Designing a minibinder against a Rhodococcus tautomerase

A lone tryptophan, set in a loop, is the landmark of this site on a Rhodococcus tautomerase. The site also takes in a strand and the face of a helix, and the binder is a 93-residue miniprotein. All structures and effects described here are model predictions, not experimental measurements.

Target sequence, possibly a single domain: MPSGRMPAMPSGRMPAMPSGGMPAMPSGRMPAMPLIQISQTPGLTAEQKRATIEAVTQAYADATGKDPAKVWVTITEVPRDSWGVGGTPLG

Starting binder: SPALAVVIAVVAALLFDAIENGNAVEIRIQPDPDDDDGEAVQVFSPEEKKKNKKKFKKRLKKMLKRAEKFFKKNKPSKYQKKNLKRFKKYLKD

Here is the predicted structure of the unmutated complex.
């Protein structure tokens, strides 16, 4: 049997380790990205989705002053029979 | 937040065809946590349109104004221009 436990494997980058100091910063310190989630019934082509993502990203960046490269956008298509309103599916 | 309202307006304008044709659209925004804005959620549903068409149109008119301001500075694609024209036509009546 191998001796001892496997060491924990940190994910992401580790800081350089100076002698005599604390060895590591807390893990999981990644900044949260702004996220815009769009759910819709189907109907957009791939090109139309790309244009929507581009415009929405720019709208967020223009309105907030944030770096557009940091903005996440998702488009989720929900079939009409999977979207209920007041207990009734849309399609 | 006024900033998030612009984003919502742009989405509504770009997905107007779906909204007009009795489809649903949901927009959820989780802003940068360094901003003092909370999460924003907006839903457009055919039930809301049917229930009170005047109030629904009034809500969309506000969004069109915000979206047009954005698109004066940011050239819309051909498809987006077509959607904006249809949106304007819908709101004239």
């Amino acid at each position: 049997m191998p001796s001892g436990r496997m060491p924990a494997m940190p994910s992401g980058r580790m800081p350089a380790m100076p002698s005599g100091g604390m060895p590591a910063m807390p893990s999981g310190r990644m900044p949260a990205m702004p996220l815009i989630q769009i759910s819709q019934t189907p109907g957009l082509t791939a090109e139309q989705k790309r244009a929507t993502i581009e415009a929405v990203t720019q709208a967020y960046a223009d309105a907030t002053g944030k770096d557009p490269a940091k903005v996440w956008v998702t488009i989720t298509e929900v079939p009409r029979d999977s979207w209920g309103v007041g207990g009734t599916p849309l399609g | 937040s006024p900033a998030l309202a612009v984003v919502i307006a742009v989405v509504a304008a770009l997905l107007f065809d779906a909204i007009e044709n009795g489809n649903a659209v949901e927009i959820r925004i989780q802003p940068d946590p360094d901003d003092d804005d909370g999460e924003a959620v907006q839903v457009f549903s055919p039930e809301e349109k049917k229930k009170n068409k005047k109030k629904f149109k009034k809500r969309l008119k506000k969004m069109l104004k915000r979206a047009e301001k954005f698109f004066k500075k940011n050239k819309p694609s051909k498809y987006q221009k077509k959607n904006l024209k249809r949106f304007k036509k819908y709101l004239k009546d």

The starting binder pairs its first strand with the target's Leu35 to Thr41 and lays its first helix against the target's Val56 to Ala63. Each variant alters the running best, initially this design, and is compared with it. Changed residues always belong to the binder.

Variant 1. Binding after Glu26 to Leu and Pro31 to Met is predicted to be weaker. Leu26 keeps the strand's backbone hydrogen bond to target Ser39 and its contact with target Trp83, while Met31, like the proline, only grazes the target. Binder Gln30 loses its hydrogen bond to target Gln37, perhaps because the neighbouring proline held the strand's end in place. Neither change is kept.

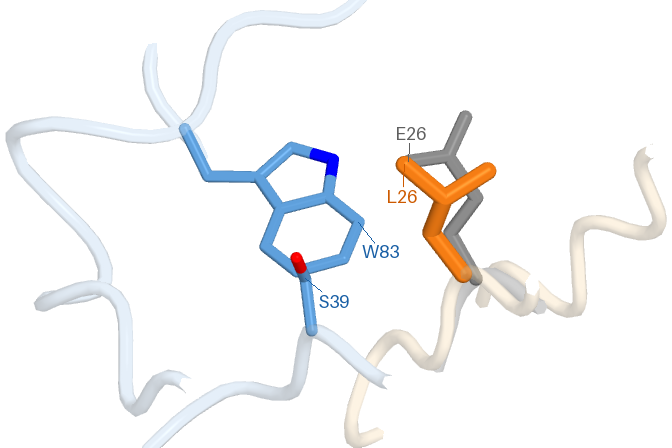
Glu26 to Leu beside target Ser39 and Trp83, with the old side chain gray, the new one orange and target residues blue. Only one of the repeated predictions is pictured each time, with dashes for its possible hydrogen bonds; some don't hold up in repeat predictions, and the text doesn't count them.

Variant 2. Ile29 to Val with Phe70 to Gly is a probable wash in the model. Val29, on the strand, still rests on target Ile36 and adds Tyr60. Gly70 gives up the ring's helix contacts with target Gln58 and Ala59, so either these matter little or gains elsewhere offset them. The running best stays.

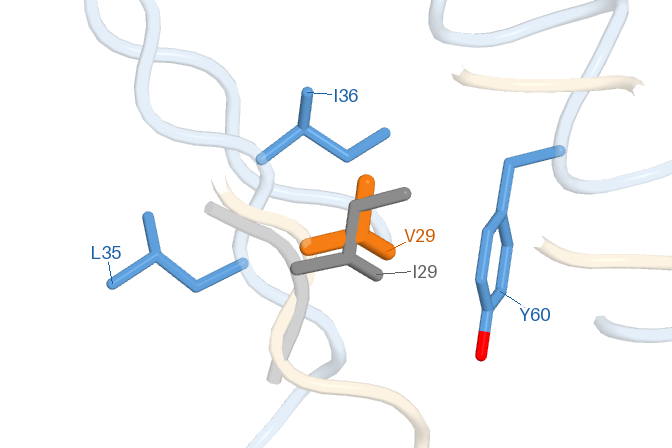
Ile29 to Val near target Leu35, Ile36 and Tyr60.

Variant 3. With Asn23 to Gln and Tyr79 to Phe applied, predicted binding is maintained. In its loop, the longer Gln23 trades hydrogen bonds to target Thr41 and Arg80 for one to the Pro42 backbone. Phe79 stays against target Gln48 and exchanges Ala51 for Leu44. These look like even trades, and neither is adopted.

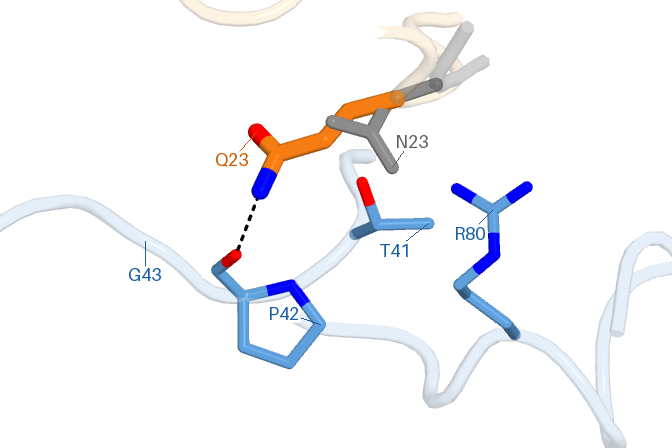
Asn23 to Gln near target Thr41, Pro42 and Arg80.

Variant 4. Introduced into the binder, Asp32 to Lys and Phe70 to Leu compromise predicted affinity. Neither new residue holds a steady contact. Asp32 had a backbone hydrogen bond to target Tyr60 and a salt bridge to Lys66, and binder Asp35 loses its bridge to that lysine too. Placing positive charge beside a lysine is the likely fault, and the pair is dropped.

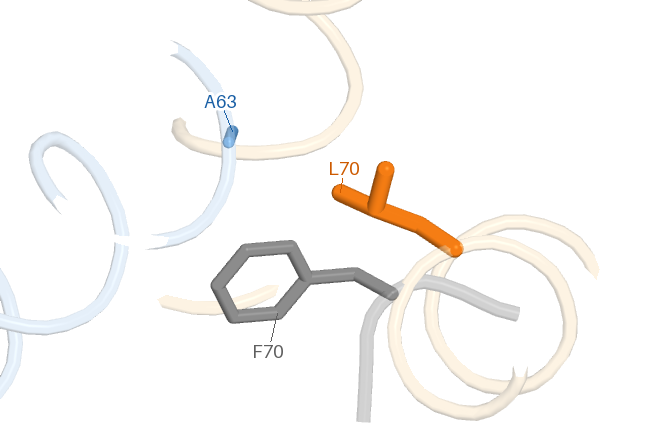
Phe70 to Leu near target Ala63, with the old binder laid onto the new pose.

Variant 5. Binding after Val11 to Ala and Asn21 to Glu is predicted to be stronger. Val11, in the first helix, pressed on target Ile38 and Val56; alanine only brushes Val56. Yet binder Leu14 now reaches target Ala51 and Ala55, and binder Leu15 reaches Ile38, suggesting that the helix settles differently. Glu21 has no steady contact, though it may still contribute. This becomes the running best.

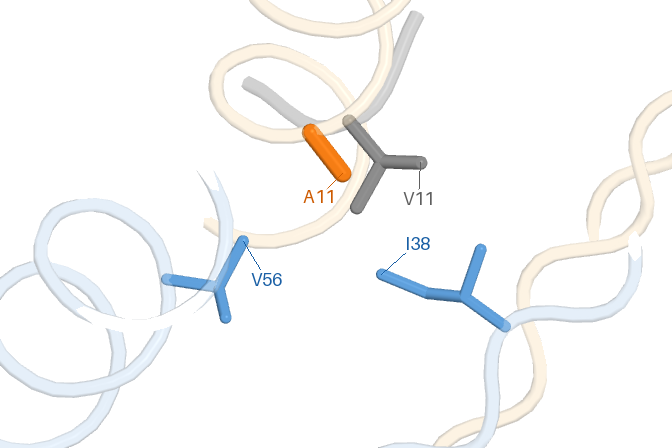
Val11 to Ala beside target Ile38 and Val56.

Variant 6. Glu26 to Lys with Pro46 to Leu is a probable impairment of modelled binding. Lys26 preserves the contacts with target Ser39 and Trp83, but Leu46 loses the proline's contact with target Leu90, and binder Leu14 leaves the target helix. Either that lost packing or the charge reversal could be responsible. Both changes are discarded.

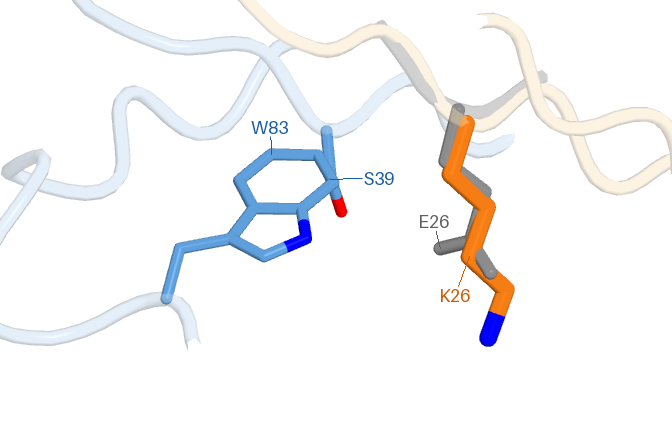
Glu26 to Lys beside target Ser39 and Trp83.

Variant 7. With Asp35 to Glu and Phe70 to Trp applied, predicted binding is reduced. Trp70 adds contact with target Ala55 and a hydrogen bond to Asp62. Glu35, however, touches target Lys66 without forming the salt bridge, and binder Leu14 again loses its contacts. The bridge may need aspartate's shorter reach as well as its charge. The running best stands.

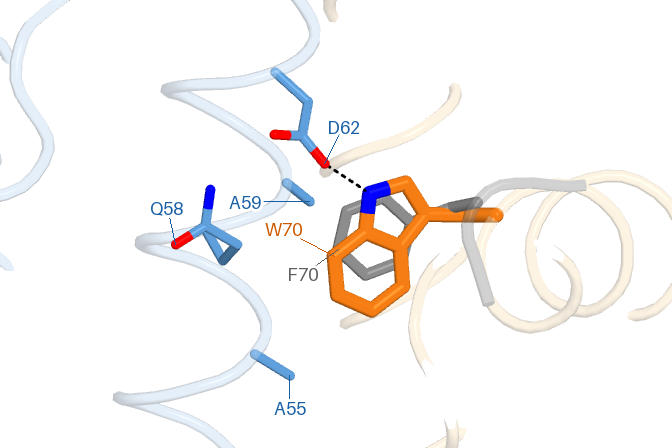
Phe70 to Trp against target Ala55, Gln58, Ala59 and Asp62.

Variant 8. Introduced into the binder, Ala3 to Tyr and Asp34 to Glu leave predicted affinity about the same. At the start of the first helix, Tyr3 extends beyond target Ala63 to Tyr60 and Thr64, while binder Leu4 loses Tyr60. The ring seems to replace existing packing. Position 34 has no steady contact either way, and neither change is retained.

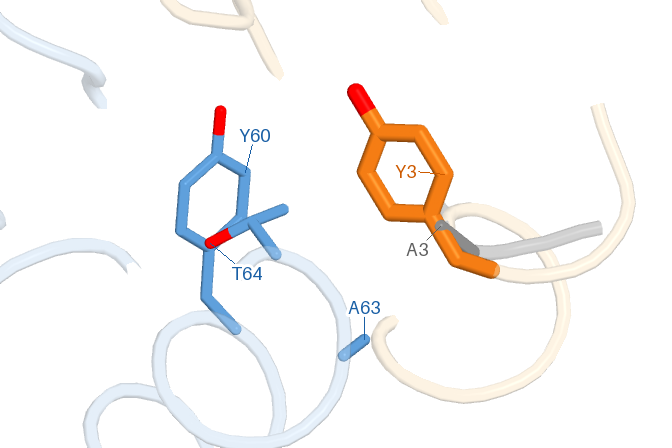
Ala3 to Tyr against target Tyr60, Ala63 and Thr64.

Variant 9. Binding after Leu4 to Ile and Gln30 to Arg is predicted to be about the same. Ile4 lets go of target Tyr60, as does binder Ile29. Arg30 keeps the strand pairing with target Leu35 and swaps a hydrogen bond to Gln37 for one to the Met33 backbone. The intact pairing may explain the tolerance. Nothing is carried forward.

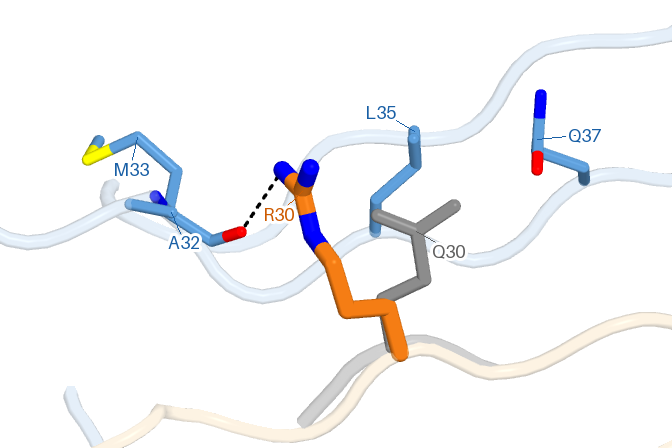
Gln30 to Arg near target Met33, Leu35 and Gln37.

Variant 10. Ala3 to Phe with Tyr79 to His probably impairs binding, according to the model. Phe3 touches only target Ala63, as alanine did. Tyr79, in the last helix, lay across target Glu47, Gln48 and Ala51 and hydrogen-bonded to Gln48; histidine retains just Glu47. Since phenylalanine was tolerated at 79, the smaller, more polar ring is a plausible cause. The pair is set aside.

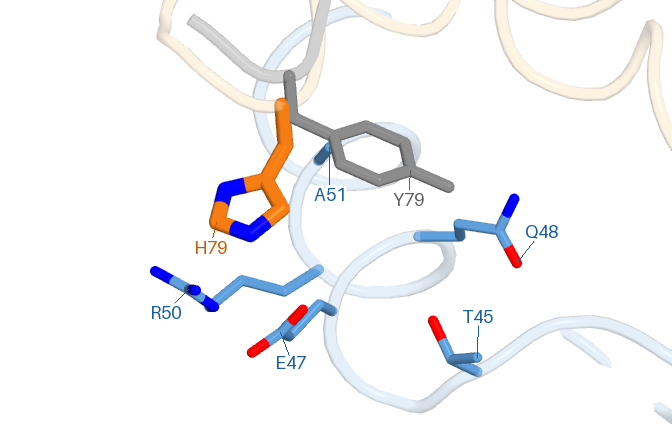
Tyr79 to His near target Glu47, Gln48 and Ala51.

Variant 11. With Ala11 to Val and Leu14 to Val applied, predicted binding is maintained. Val11 regains target Ile38 as binder Leu15 loses it. The shorter Val14 keeps target Thr52 but drops Ala51 and Ala55. Valine at 11 thus appears acceptable in this setting, which cautions against crediting alanine alone in variant 5. The running best keeps Ala11 and Leu14.

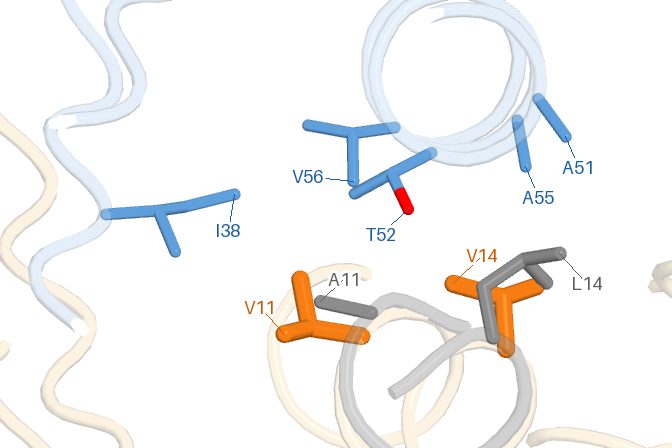
Leu14 to Val and Ala11 to Val facing target Ile38, Ala51, Thr52, Ala55 and Val56.

Variant 12. Introduced into the binder, Ala11 to Glu and Pro33 to Trp severely compromise predicted affinity. Trp33 leaves target Ala32 for Met33 and Leu35, adding a backbone hydrogen bond. Glu11 finds no steady partner, and binder Ala3, Leu4 and Val7 lose target Ala63, Tyr60 and Ala59 respectively. A charge facing hydrophobic Val56 may push the helix away. Neither change survives.

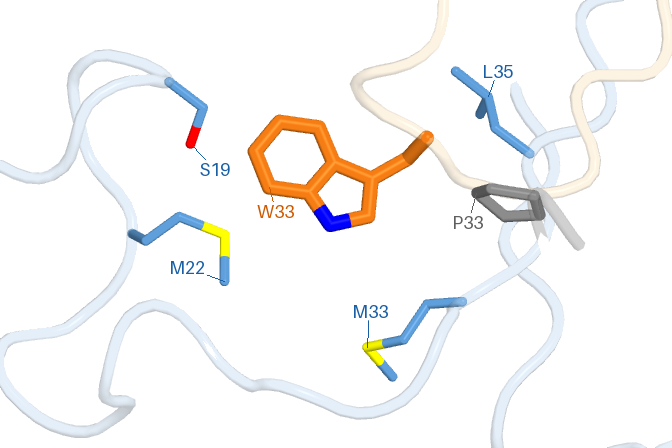
Pro33 to Trp near target Met33 and Leu35, with the old binder laid onto the new pose.

Variant 13. Binding after Leu15 to Phe and Val25 to Glu is predicted to be much weaker. Leu15, just past the first helix, nestled among target Ile38, Leu44 and Thr52; phenylalanine keeps only Leu44 and adds Gln40. Glu25 hydrogen-bonds to target Gln40 but brings its charge against Ile38. The first helix's contacts also shift, suggesting that this hydrophobic patch resists bulk, charge or both. The pair is rejected.

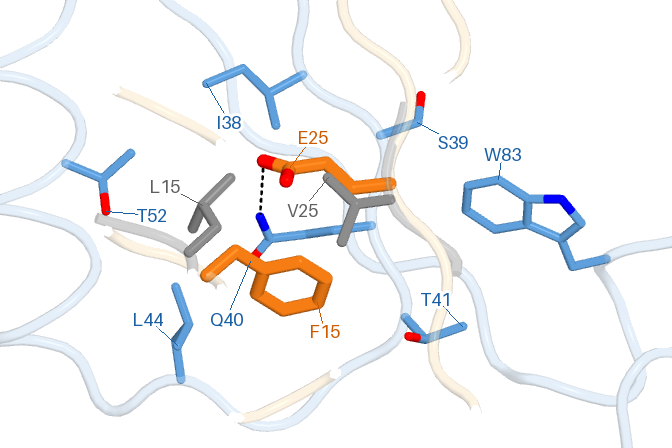
Leu15 to Phe and Val25 to Glu among target Ile38, Gln40, Leu44 and Thr52.

Variant 14. Phe16 to Pro with Asn83 to Gln is a probable improvement in modelled binding. Neither old residue had a steady contact; Pro16 now skims target Leu44 and Gln48, and binder Gln83 skims Gln48. The backbone of binder Gly22 gains a hydrogen bond to target Arg80, while binder Leu14 loses its packing. Variant 7 shared those last shifts, so contacts do not explain the gain, though proline may stiffen the loop. Both changes join the running best.

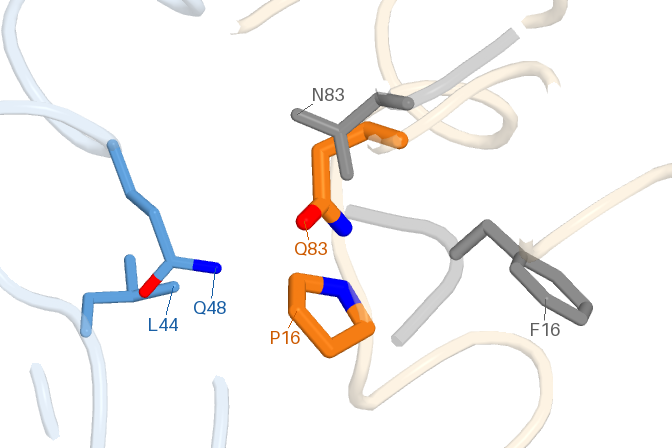
Phe16 to Pro and Asn83 to Gln near target Leu44 and Gln48.

Variant 15. With Ala24 to Val and Asp35 to Gln applied, predicted binding is sharply reduced. Val24 keeps target Trp83 and adds Leu90, but loses the backbone hydrogen bond to Thr41. Neutral Gln35 forfeits the salt bridge to target Lys66, and binder Leu15 leaves its hydrophobic patch. The paired strand seems to lose anchors near both ends. The running best is unchanged.

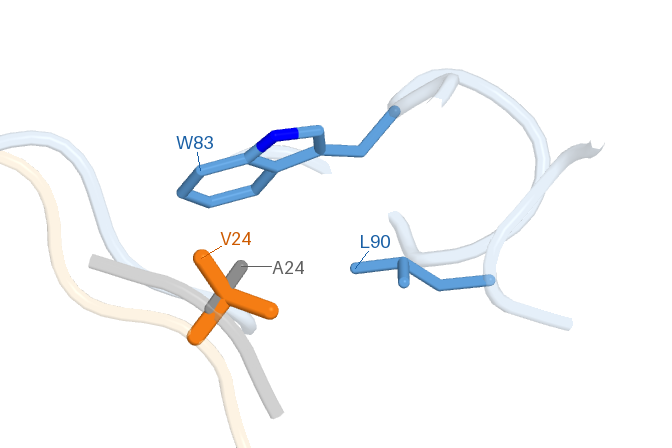
Ala24 to Val beside target Trp83 and Leu90.

Variant 16. Introduced into the binder, Ala3 to Gly and Arg28 to His lower predicted affinity. Gly3 scarcely reaches target Ala63, and glycine tends to destabilize helices. His28 keeps the backbone pairing with target Gln37 but replaces arginine's packing against it with another hydrogen bond. Either loss of packing could matter, and neither change is kept.

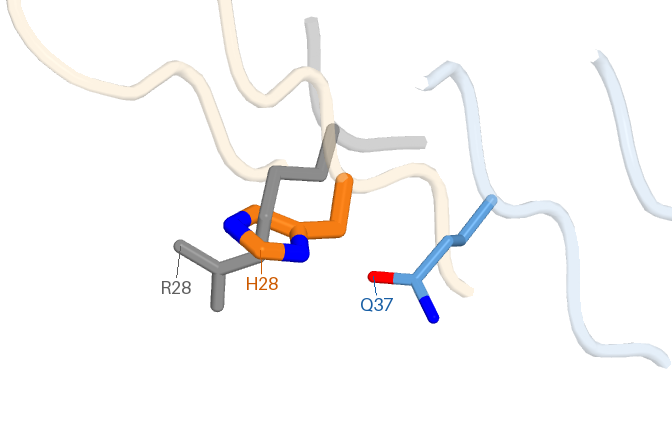
Arg28 to His beside target Gln37.

Variant 17. Binding after Ala11 to Leu and Ile27 to Ser is predicted to be far weaker. The model cannot place the binder reliably, so there are no new contacts to read. Previously Ile27, mid-strand, rested on target Ile38, which Ala11 lightly touched. Serine removes hydrophobic cover there, and leucine may crowd the helix. Both are abandoned.

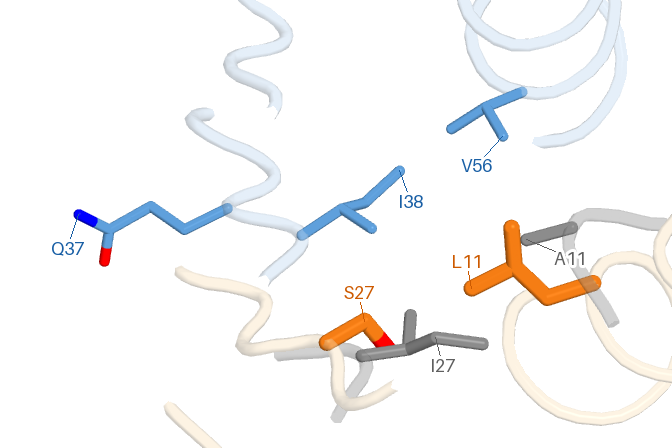
Ile27 to Ser and Ala11 to Leu near target Gln37, Ile38 and Val56.

Variant 18. Arg28 to Glu with Gln80 to Glu is a probable impairment in the model. Glu28 keeps the backbone pairing but, like histidine, stops packing against target Gln37. Binder Gln80 hydrogen-bonded to the backbone of target Ala51; glutamate, lacking the amide donor, loses that bond. Binder Tyr79 also parts from target Glu47. The pair is not adopted.

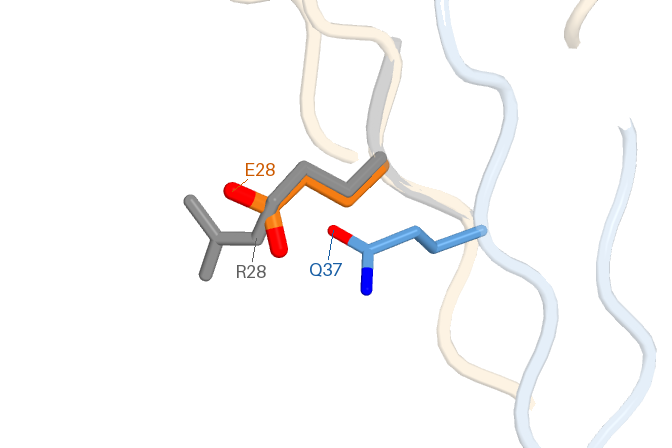
Arg28 to Glu beside target Gln37.

The overall best is variant 14, which carries Val11 to Ala, Phe16 to Pro, Asn21 to Glu and Asn83 to Gln. It is predicted to bind far better than the starting design, with a confidently modelled interface.

Final binder: SPALAVVIAVAAALLPDAIEEGNAVEIRIQPDPDDDDGEAVQVFSPEEKKKNKKKFKKRLKKMLKRAEKFFKKNKPSKYQKKQLKRFKKYLKD

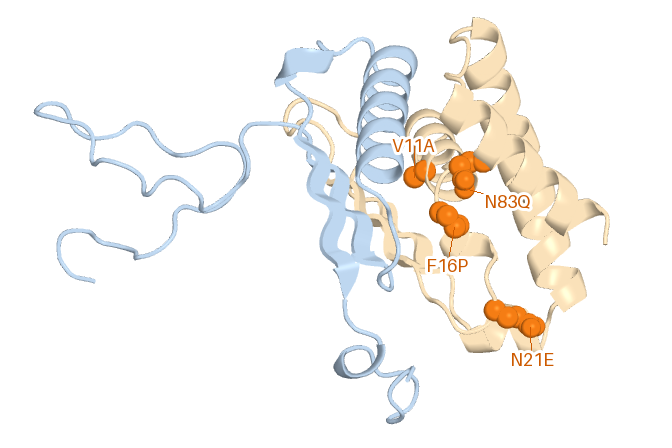
The final complex, with the target pale blue, the binder pale orange and side chains that differ from the start as orange spheres.

Because changes came in pairs, what this target wants from any single position is an inference. The predictions favor an unbroken strand pairing, from binder positions 24, 26, 28 and 30 to target Thr41, Ser39, Gln37 and Leu35. They favor small Ala24 beside target Trp83, glutamate at 26, and arginine's long side chain at 28. Beyond the strand, they favor aspartates at 32 and 35 facing target Lys66.

The hydrophobic surface around target Ile36, Ile38, Leu44, Val56 and Tyr60 suits aliphatic side chains: binder Val7, Leu15, Val25, Ile27 and Ile29, with alanine or valine at 11. Near target Gln48 and Ala51, the predictions favor tyrosine or phenylalanine at binder 79 and glutamine at 80. Pro16 with Gln83, and Glu21 with Ala11, are favored as pairs.

The predictions argue against charge or extra bulk around that hydrophobic surface, a small polar residue at 27, and positive charge near target Lys66. Large aromatics at 3, 33 or 70 can add contacts, but no variant carrying a new one improves predicted binding.